Student: The target is a fimbrial protein from Providencia, with this sequence: MNGEIVDTACAIDIGSRDQTINMGVLPTSYIREVGKGPIKEFNIKLVDCRWEKYSKDNNEWNSLEVTFDGPSEGNFFTLSGEAKGVQLALHDISGYSITPGKPLPALGITPGTMMLKYQMQLVTNYHPIKSGNYQTLLRFKVDYY

The starting minibinder is: GKSQYGEIIVKFPVEDDNGKISKKTLLEFYESAEKEKERREKVLKEDPTEDAKKFSKEQNEPYEIILKLVEKMKKNPGSDTVDVRLNQ

The predicted pose of the binder on its target:
């Protein structure tokens, strides 16, 4: 139980607040030939969502925006460790590209539980791919309006 | 407006041009993946919905592959690398 009092329409489920996503062993020959790797889906679960639009400025109470940020170069997230030759692309489930630091289009809030679904995919930057352990840390922000 | 934050660590091993990964890389990745598997199992016990079960299964698949690679590594103790191909 979190002791924080929050003034937000939803709470981020504890299982979504800190995730590690294992993309599996990267098949370098496939990425080199196709330019991108397999798509990996992930989600952010919001719970205890409430919709308060009974009598006043209810438009501010029924939407949210998600922003992803982290080490980046242009429209792609960069990797650290031994990383060379690939970067990380994010999309929402509709295929809308996620630009690091830029809010995604606002979503209407559904009372109860919301499951926000996203995709990530490795892309080549056409530099040589080096073997090793690749990693990055992404942060996400949910703003309520 | 008000904001809430979360974090996502993305980690994975990258094979070399011969389809191999080093023993060191494999073991580092395995340790990280095992910790995340344990975390997801705890979350699933508190939220045993079908969506949570499906998500947990999908997140665990790469760990299962890594376990097989670790076993393959153990069967070839004289090598510093492991061939990532598990099926023929």
């Amino acid at each position: 139980m979190n002791g924080e009092i929050v003034d937000t329409a939803c709470a981020i489920d504890i299982g979504s607040r800190d995730q590690t996503i294992n993309m599996g062993v990267l098949p370098t020959s496939y990425i080199r030939e196709v330019g991108k790797g397999p798509i990996k889906e992930f989600n952010i679960k919001l719970v205890d969502c409430r919709w308060e639009k009974y009598s006043k400025d209810n438009n501010e109470w029924n939407s949210l925006e998600v922003t992803f940020d982290g080490p980046s170069e242009g429209n792609f997230f960069t990797l650290s460790g031994e990383a060379k030759g690939v970067q990380l692309a994010l999309h929402d489930i509709s295929g809308y590209s996620i630009t690091p630091g830029k809010p995604l289009p606002a979503l209407g809030i559904t009372p109860g539980t919301m499951m926000l679904k996203y995709q990530m995919q490795l892309v080549t930057n056409y530099h040589p791919i080096k073997s090793g352990n690749y990693q990055t840390l992404l942060r996400f922000k949910v703003d309520y309006y | 407006g008000k904001s809430q934050y979360g974090e996502i660590i993305v980690k994975f091993p990258v094979e070399d041009d011969n389809g191999k990964i080093s023993k060191k890389t494999l073991l580092e990745f395995y340790e990280s993946a095992e910790k995340e598997k344990e975390r997801r199992e705890k979350v699933l016990k508190e939220d045993p919905t079908e969506d949570a079960k499906k998500f947990s299964k999908e997140q665990n698949e790469p760990y299962e592959i890594i376990l097989k690679l670790v076993e393959k590594m153990k069967k070839n103790p004289g090598s510093d690398t492991v061939d990532v191909r598990l099926n023929q």

Tutor: All structures and effects here come from computation, not from experiment.

Student: What does Ile9→Met/Glu15→Pro do in the binder?

Tutor: Predicted binding is essentially unchanged. Met9, on the first strand, keeps its backbone hydrogen bonds and also reaches target Gln135 and Leu137. In the following loop, Pro15 trades a hydrogen bond to target Thr28 for packing on Val25 and Leu26. The starting design remains the template, the best so far.

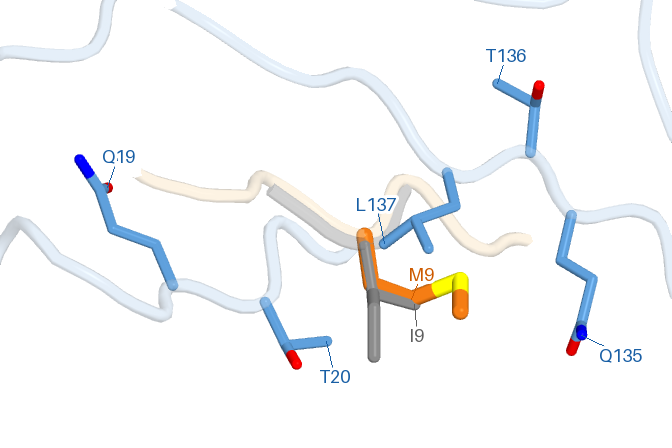
Ile9→Met near target Thr20, Gln135 and Leu137, with the old side chain gray, the new one orange and target residues blue. Each close-up shows one of several predicted models, with close polar atoms joined by dashes; the discussion ignores those that don't recur across predictions.

Student: And Glu15→Ile alone?

Tutor: It is expected to reduce affinity. Glutamate's hydrogen bond to the target's Thr28 backbone goes, while isoleucine touches Val25 and Pro27 and forms backbone bonds. These contacts don't readily explain the decline.

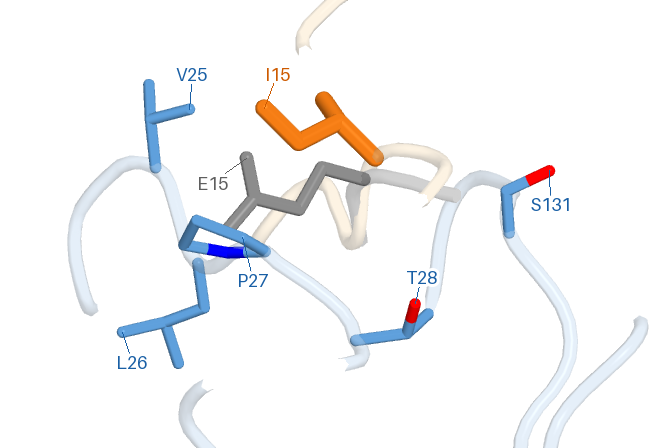
Glu15→Ile beside target Val25, Pro27 and Thr28.

Student: What about Ile8→Ser/Asp47→His?

Tutor: This design is predicted to weaken binding greatly, and no reliable complex emerges. Ile8 lies against the target's hydrophobic Ile21, Phe42 and Phe140, a poor setting for small, polar serine. Loop residue Asp47 forms a salt bridge with target Lys45. Either loss could be responsible.

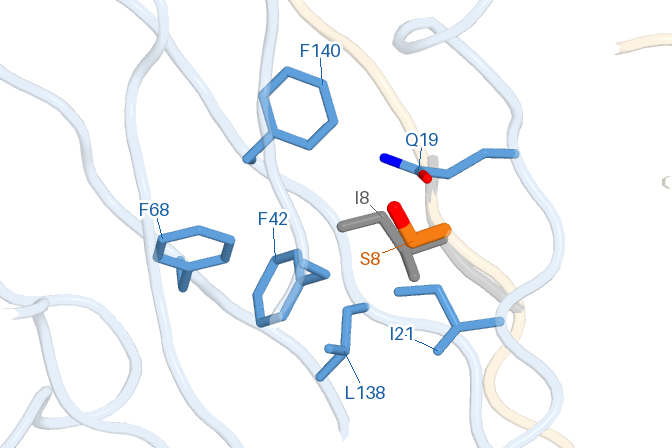
Ile8→Ser amid target Ile21, Phe42 and Phe140.

Student: Does Ile9→His matter?

Tutor: Expected affinity hardly moves. Histidine adds a hydrogen bond to target Asp18 and touches Leu137. The backbone bonds to Gln19 and Ile21 persist, and probably matter more than the side chain.

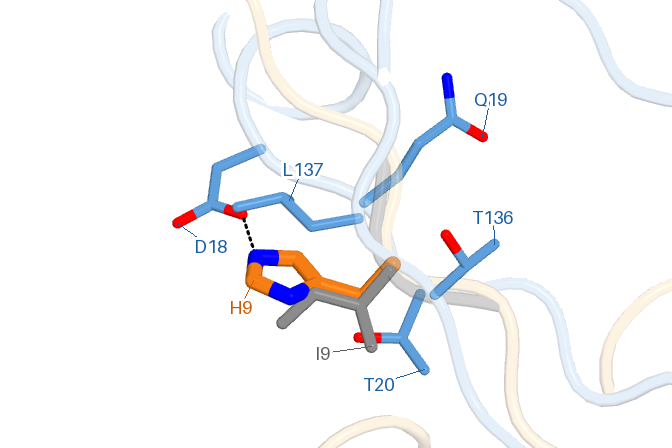
Ile9→His near target Asp18, Thr20 and Leu137.

Student: How does Gln59→Asn fare, in the second helix?

Tutor: It is predicted to weaken binding. Glutamine only grazes target Thr20, Ile21, Lys40 and Glu41, and the shorter asparagine only Lys40. Such faint contacts leave the cause unclear.

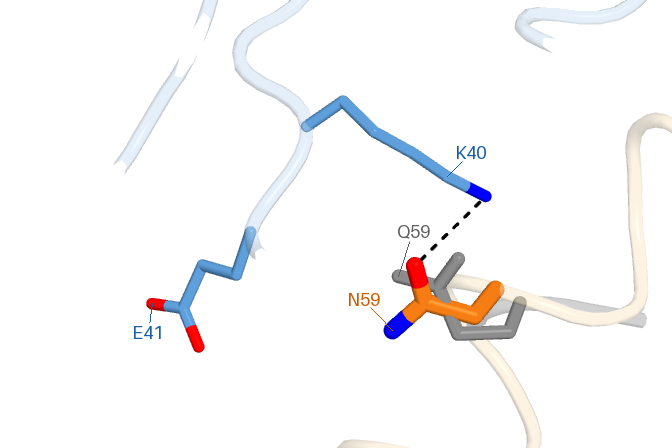
Gln59→Asn near target Lys40 and Glu41, with the old binder overlaid on the new pose.

Student: And Gln4→Val, early in the first strand?

Tutor: No real change in binding is predicted. Valine gives up a hydrogen bond to target Tyr144 but packs against Ile12, Val142 and Tyr144, which may compensate.

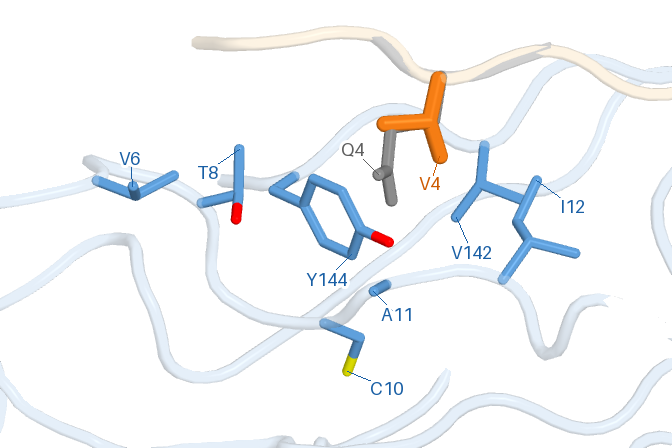
Gln4→Val among target Ile12, Val142 and Tyr144.

Student: What happens with Phe55→Arg?

Tutor: It is expected to enhance affinity greatly. Phenylalanine, on the second helix, rests on target Asn43. Arginine instead lies against Gly95 and Tyr96 and hydrogen-bonds to the Gly95 backbone. Its long side chain can both pack and donate hydrogen bonds, which plausibly anchors the helix at this target loop. This design becomes the template.

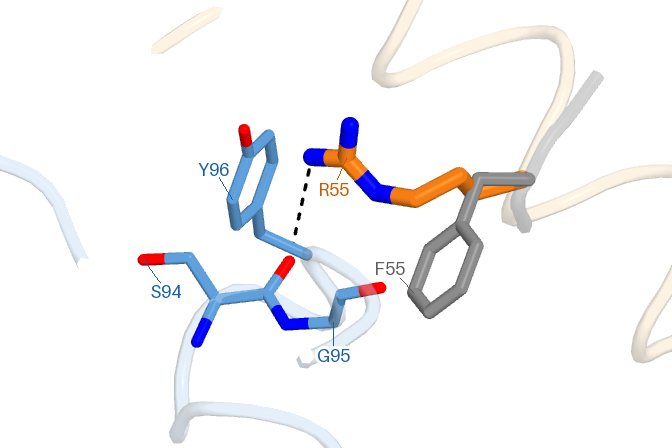
Phe55→Arg beside target Gly95 and Tyr96, with the old binder overlaid on the new pose.

Student: What does Ile8→Val do?

Tutor: The replacement is predicted to weaken binding. Valine still touches target Ile21 and Phe140 but no longer reaches Gln19 or Phe42. Being one carbon smaller, it probably underfills this hydrophobic pocket.

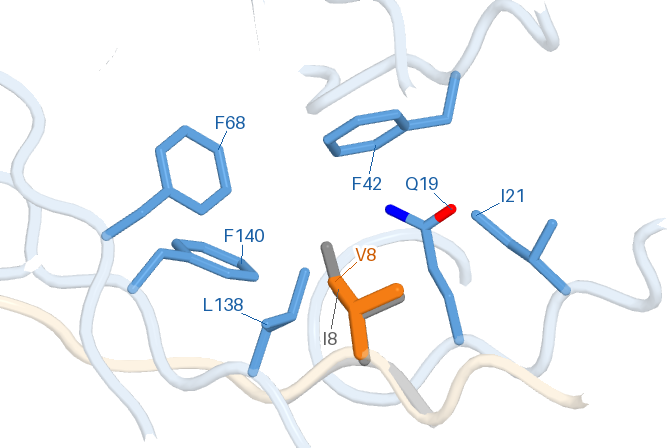
Ile8→Val amid target Gln19, Ile21, Phe42 and Phe140.

Student: And Lys2→Val?

Tutor: This one is expected to reduce affinity. Valine keeps the backbone bond to target Tyr144 but loses both the salt bridge and the packing that lysine makes with Asp7. Losing touch with that residue may be the cost.

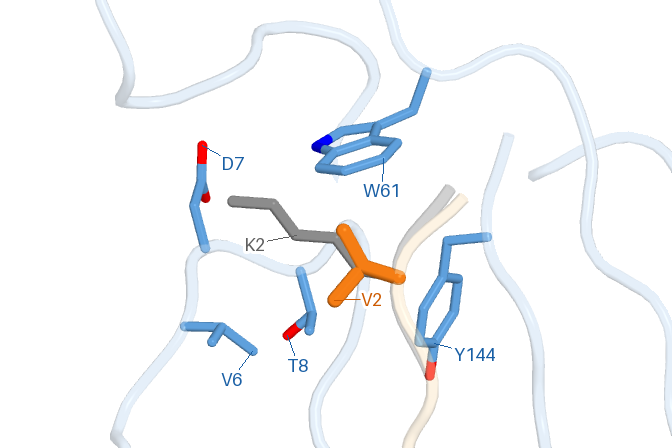
Lys2→Val near target Asp7, Thr8 and Trp61.

Student: What about Ile65→Gln, further along the second helix?

Tutor: It is predicted to weaken binding sharply. Isoleucine packs against target Glu33 and Val34. With glutamine, the binder shifts and the residue hydrogen-bonds to the Val25 backbone instead. A nonpolar contact here seems to help seat the helix.

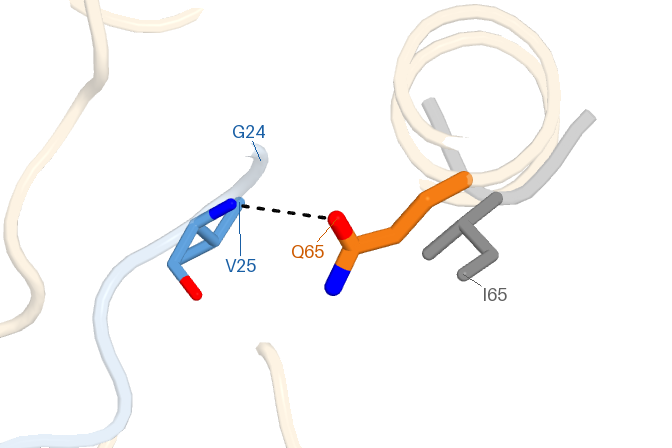
Ile65→Gln near target Gly24 and Val25, with the old binder overlaid on the new pose.

Student: How about Gln4→Glu/Ile65→Leu?

Tutor: Together they are expected to reduce affinity. Glu4 gains a salt bridge with target Arg17, but Leu65 loses Glu33, and the binder's Ile66 leaves target Val34. Poorer helix packing may outweigh the new charge pair, though the effects can't be separated.

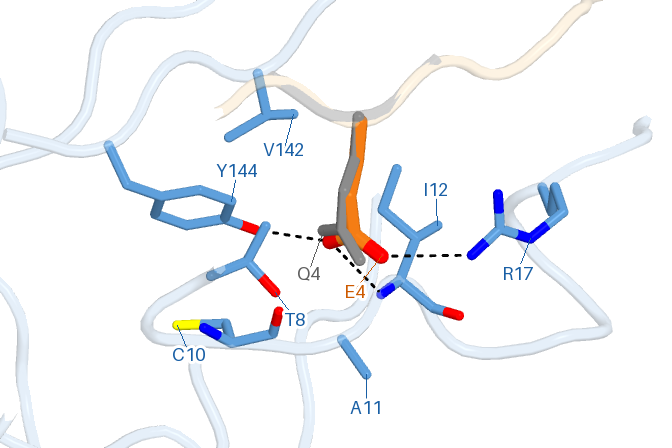
Gln4→Glu near target Ile12, Arg17 and Tyr144.

Student: And Asp51→Ala, in the same helix?

Tutor: That is predicted to strengthen binding. Aspartate has no lasting target contact, whereas alanine packs on Tyr96, and the binder's Arg55 gains a hydrogen bond to target His91. A small, helix-favoring methyl group probably suits the aromatic ring better than a charge does. This is the new template.

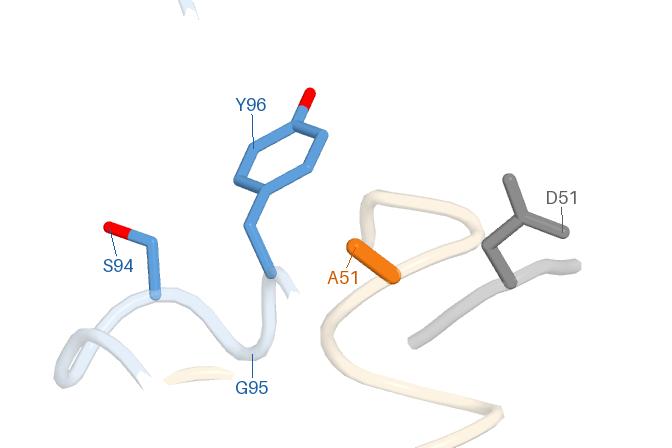
Asp51→Ala beside target Tyr96, with the old binder overlaid on the new pose.

Student: What comes of Ser3→Ile/Ile65→Ser?

Tutor: The pair is expected to reduce affinity. Ile3, in the first strand, cannot make serine's hydrogen bond to target Asp143, and Ser65 keeps Val34 but loses Glu33. Either could contribute.

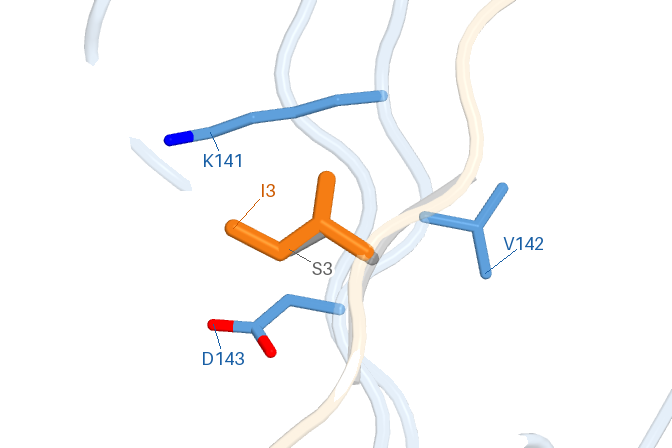
Ser3→Ile beside target Lys141 and Asp143.

Student: Does Val10→His change anything?

Tutor: Predicted affinity stays about level. Histidine retains the strand's backbone bond to target Thr136 and the packing on Met120 and Leu138, exchanging Met23 for Ile21. The site apparently has room for a larger, more polar ring.

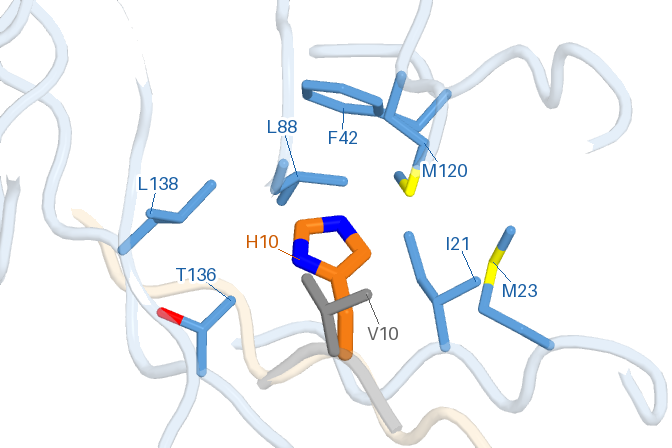
Val10→His among target Ile21, Met120 and Leu138.

Student: And Glu7→Asp/Phe12→Val, both in that strand?

Tutor: This design is predicted to strengthen binding. Asp7 keeps glutamate's contacts, including an unfavorable closeness to target Asp18. Val12 retains Leu79, Leu122 and Tyr134 but gives up others, including Leu88 and Thr136, which the binder's Val10 now touches. Smaller valine may let the strand settle better, but neither replacement can be credited alone. Both enter the template.

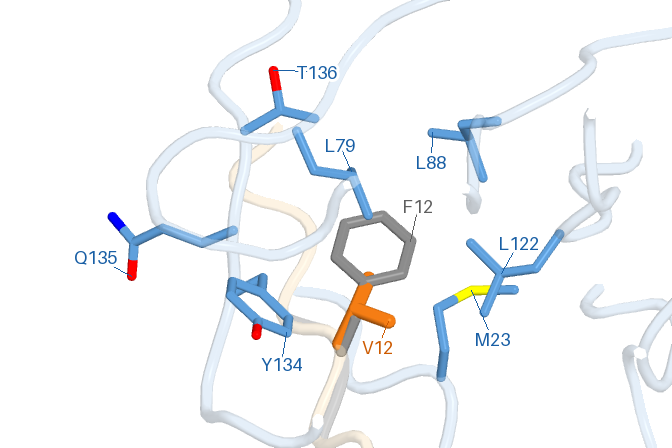
Phe12→Val among target Leu79, Leu122 and Tyr134.

Student: What about Ile9→Thr?

Tutor: It is expected to leave affinity much the same. Threonine, also branched and suited to strands, preserves the backbone bonds and the packing on target Thr20.

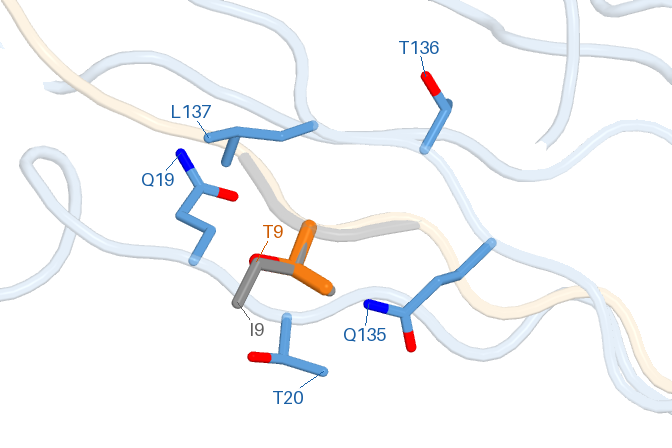
Ile9→Thr near target Gln19 and Thr20.

Student: And Asp17→Asn, in the loop after the strand?

Tutor: Little difference in binding is predicted. Asparagine loses the hydrogen bond to target Tyr30 but still bonds with Thr28 and Ser29, so the negative charge seems dispensable.

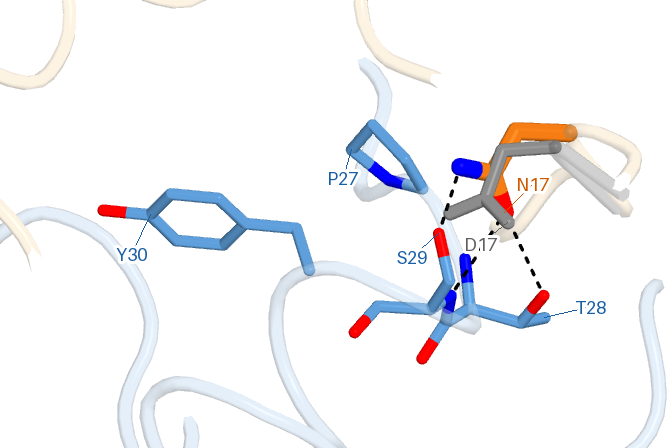
Asp17→Asn beside target Thr28, Ser29 and Tyr30.

Student: How does Lys2→Phe/Ile21→Met fare?

Tutor: Expected affinity is about equal to the template's. Phe2 loses the salt bridge but, unlike valine, still packs on target Asp7, hinting that reach matters here as well as charge. Met21, on the second strand, keeps isoleucine's contacts with target Pro27 and Tyr30.

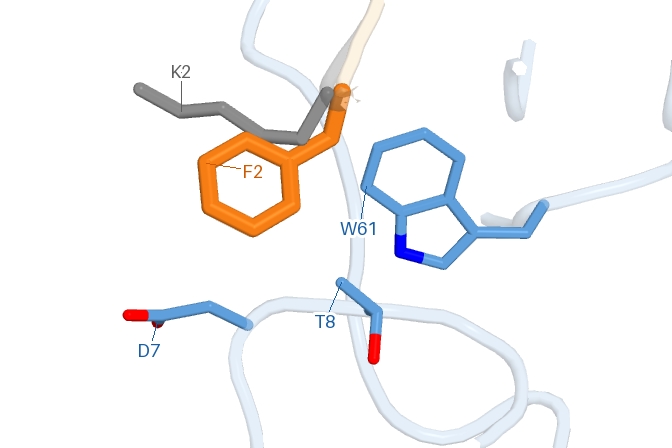
Lys2→Phe near target Asp7, Thr8 and Trp61.

Student: Which design is best overall?

Tutor: The one carrying Glu7→Asp/Phe12→Val/Asp51→Ala/Phe55→Arg. It is predicted to bind much more strongly than the start, with a confidently modelled interface. Its sequence is: GKSQYGDIIVKVPVEDDNGKISKKTLLEFYESAEKEKERREKVLKEDPTEAAKKRSKEQNEPYEIILKLVEKMKKNPGSDTVDVRLNQ

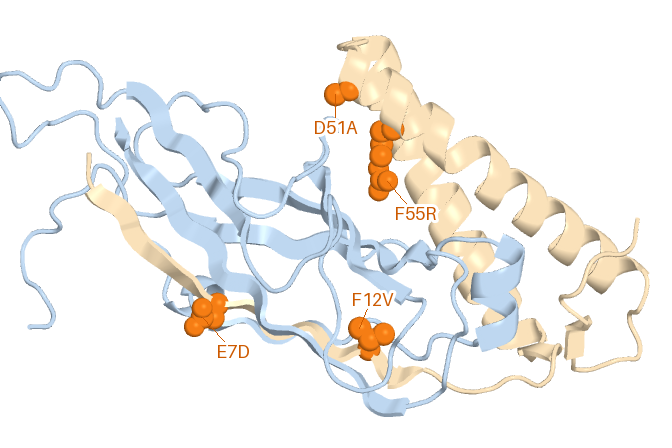
The final complex, with the target pale blue, the binder pale orange and side chains that differ from the start as orange spheres.

Student: So what does this target want from a binder?

Tutor: The predictions favor a strand, binder residues 2 to 14, that pairs through its backbone with target strands on both sides. It does best with a hydrophobic side chain as large as isoleucine at position 8, and valine serves at 12, alongside Asp7. A far-reaching side chain seems to suit position 2, while 4, 9 and 10 tolerate variety. In the next loop, aspartate or asparagine at 17 supplies hydrogen bonds to target Thr28 and Ser29.

On the second helix, the predictions favor Ala51 against target Tyr96, Arg55 near His91 and Gly95, and Ile65 against Glu33 and Val34. They argue against shrinking the binder's Ile8 or Gln59, putting valine at 2 or isoleucine at 15, and making position 65 polar.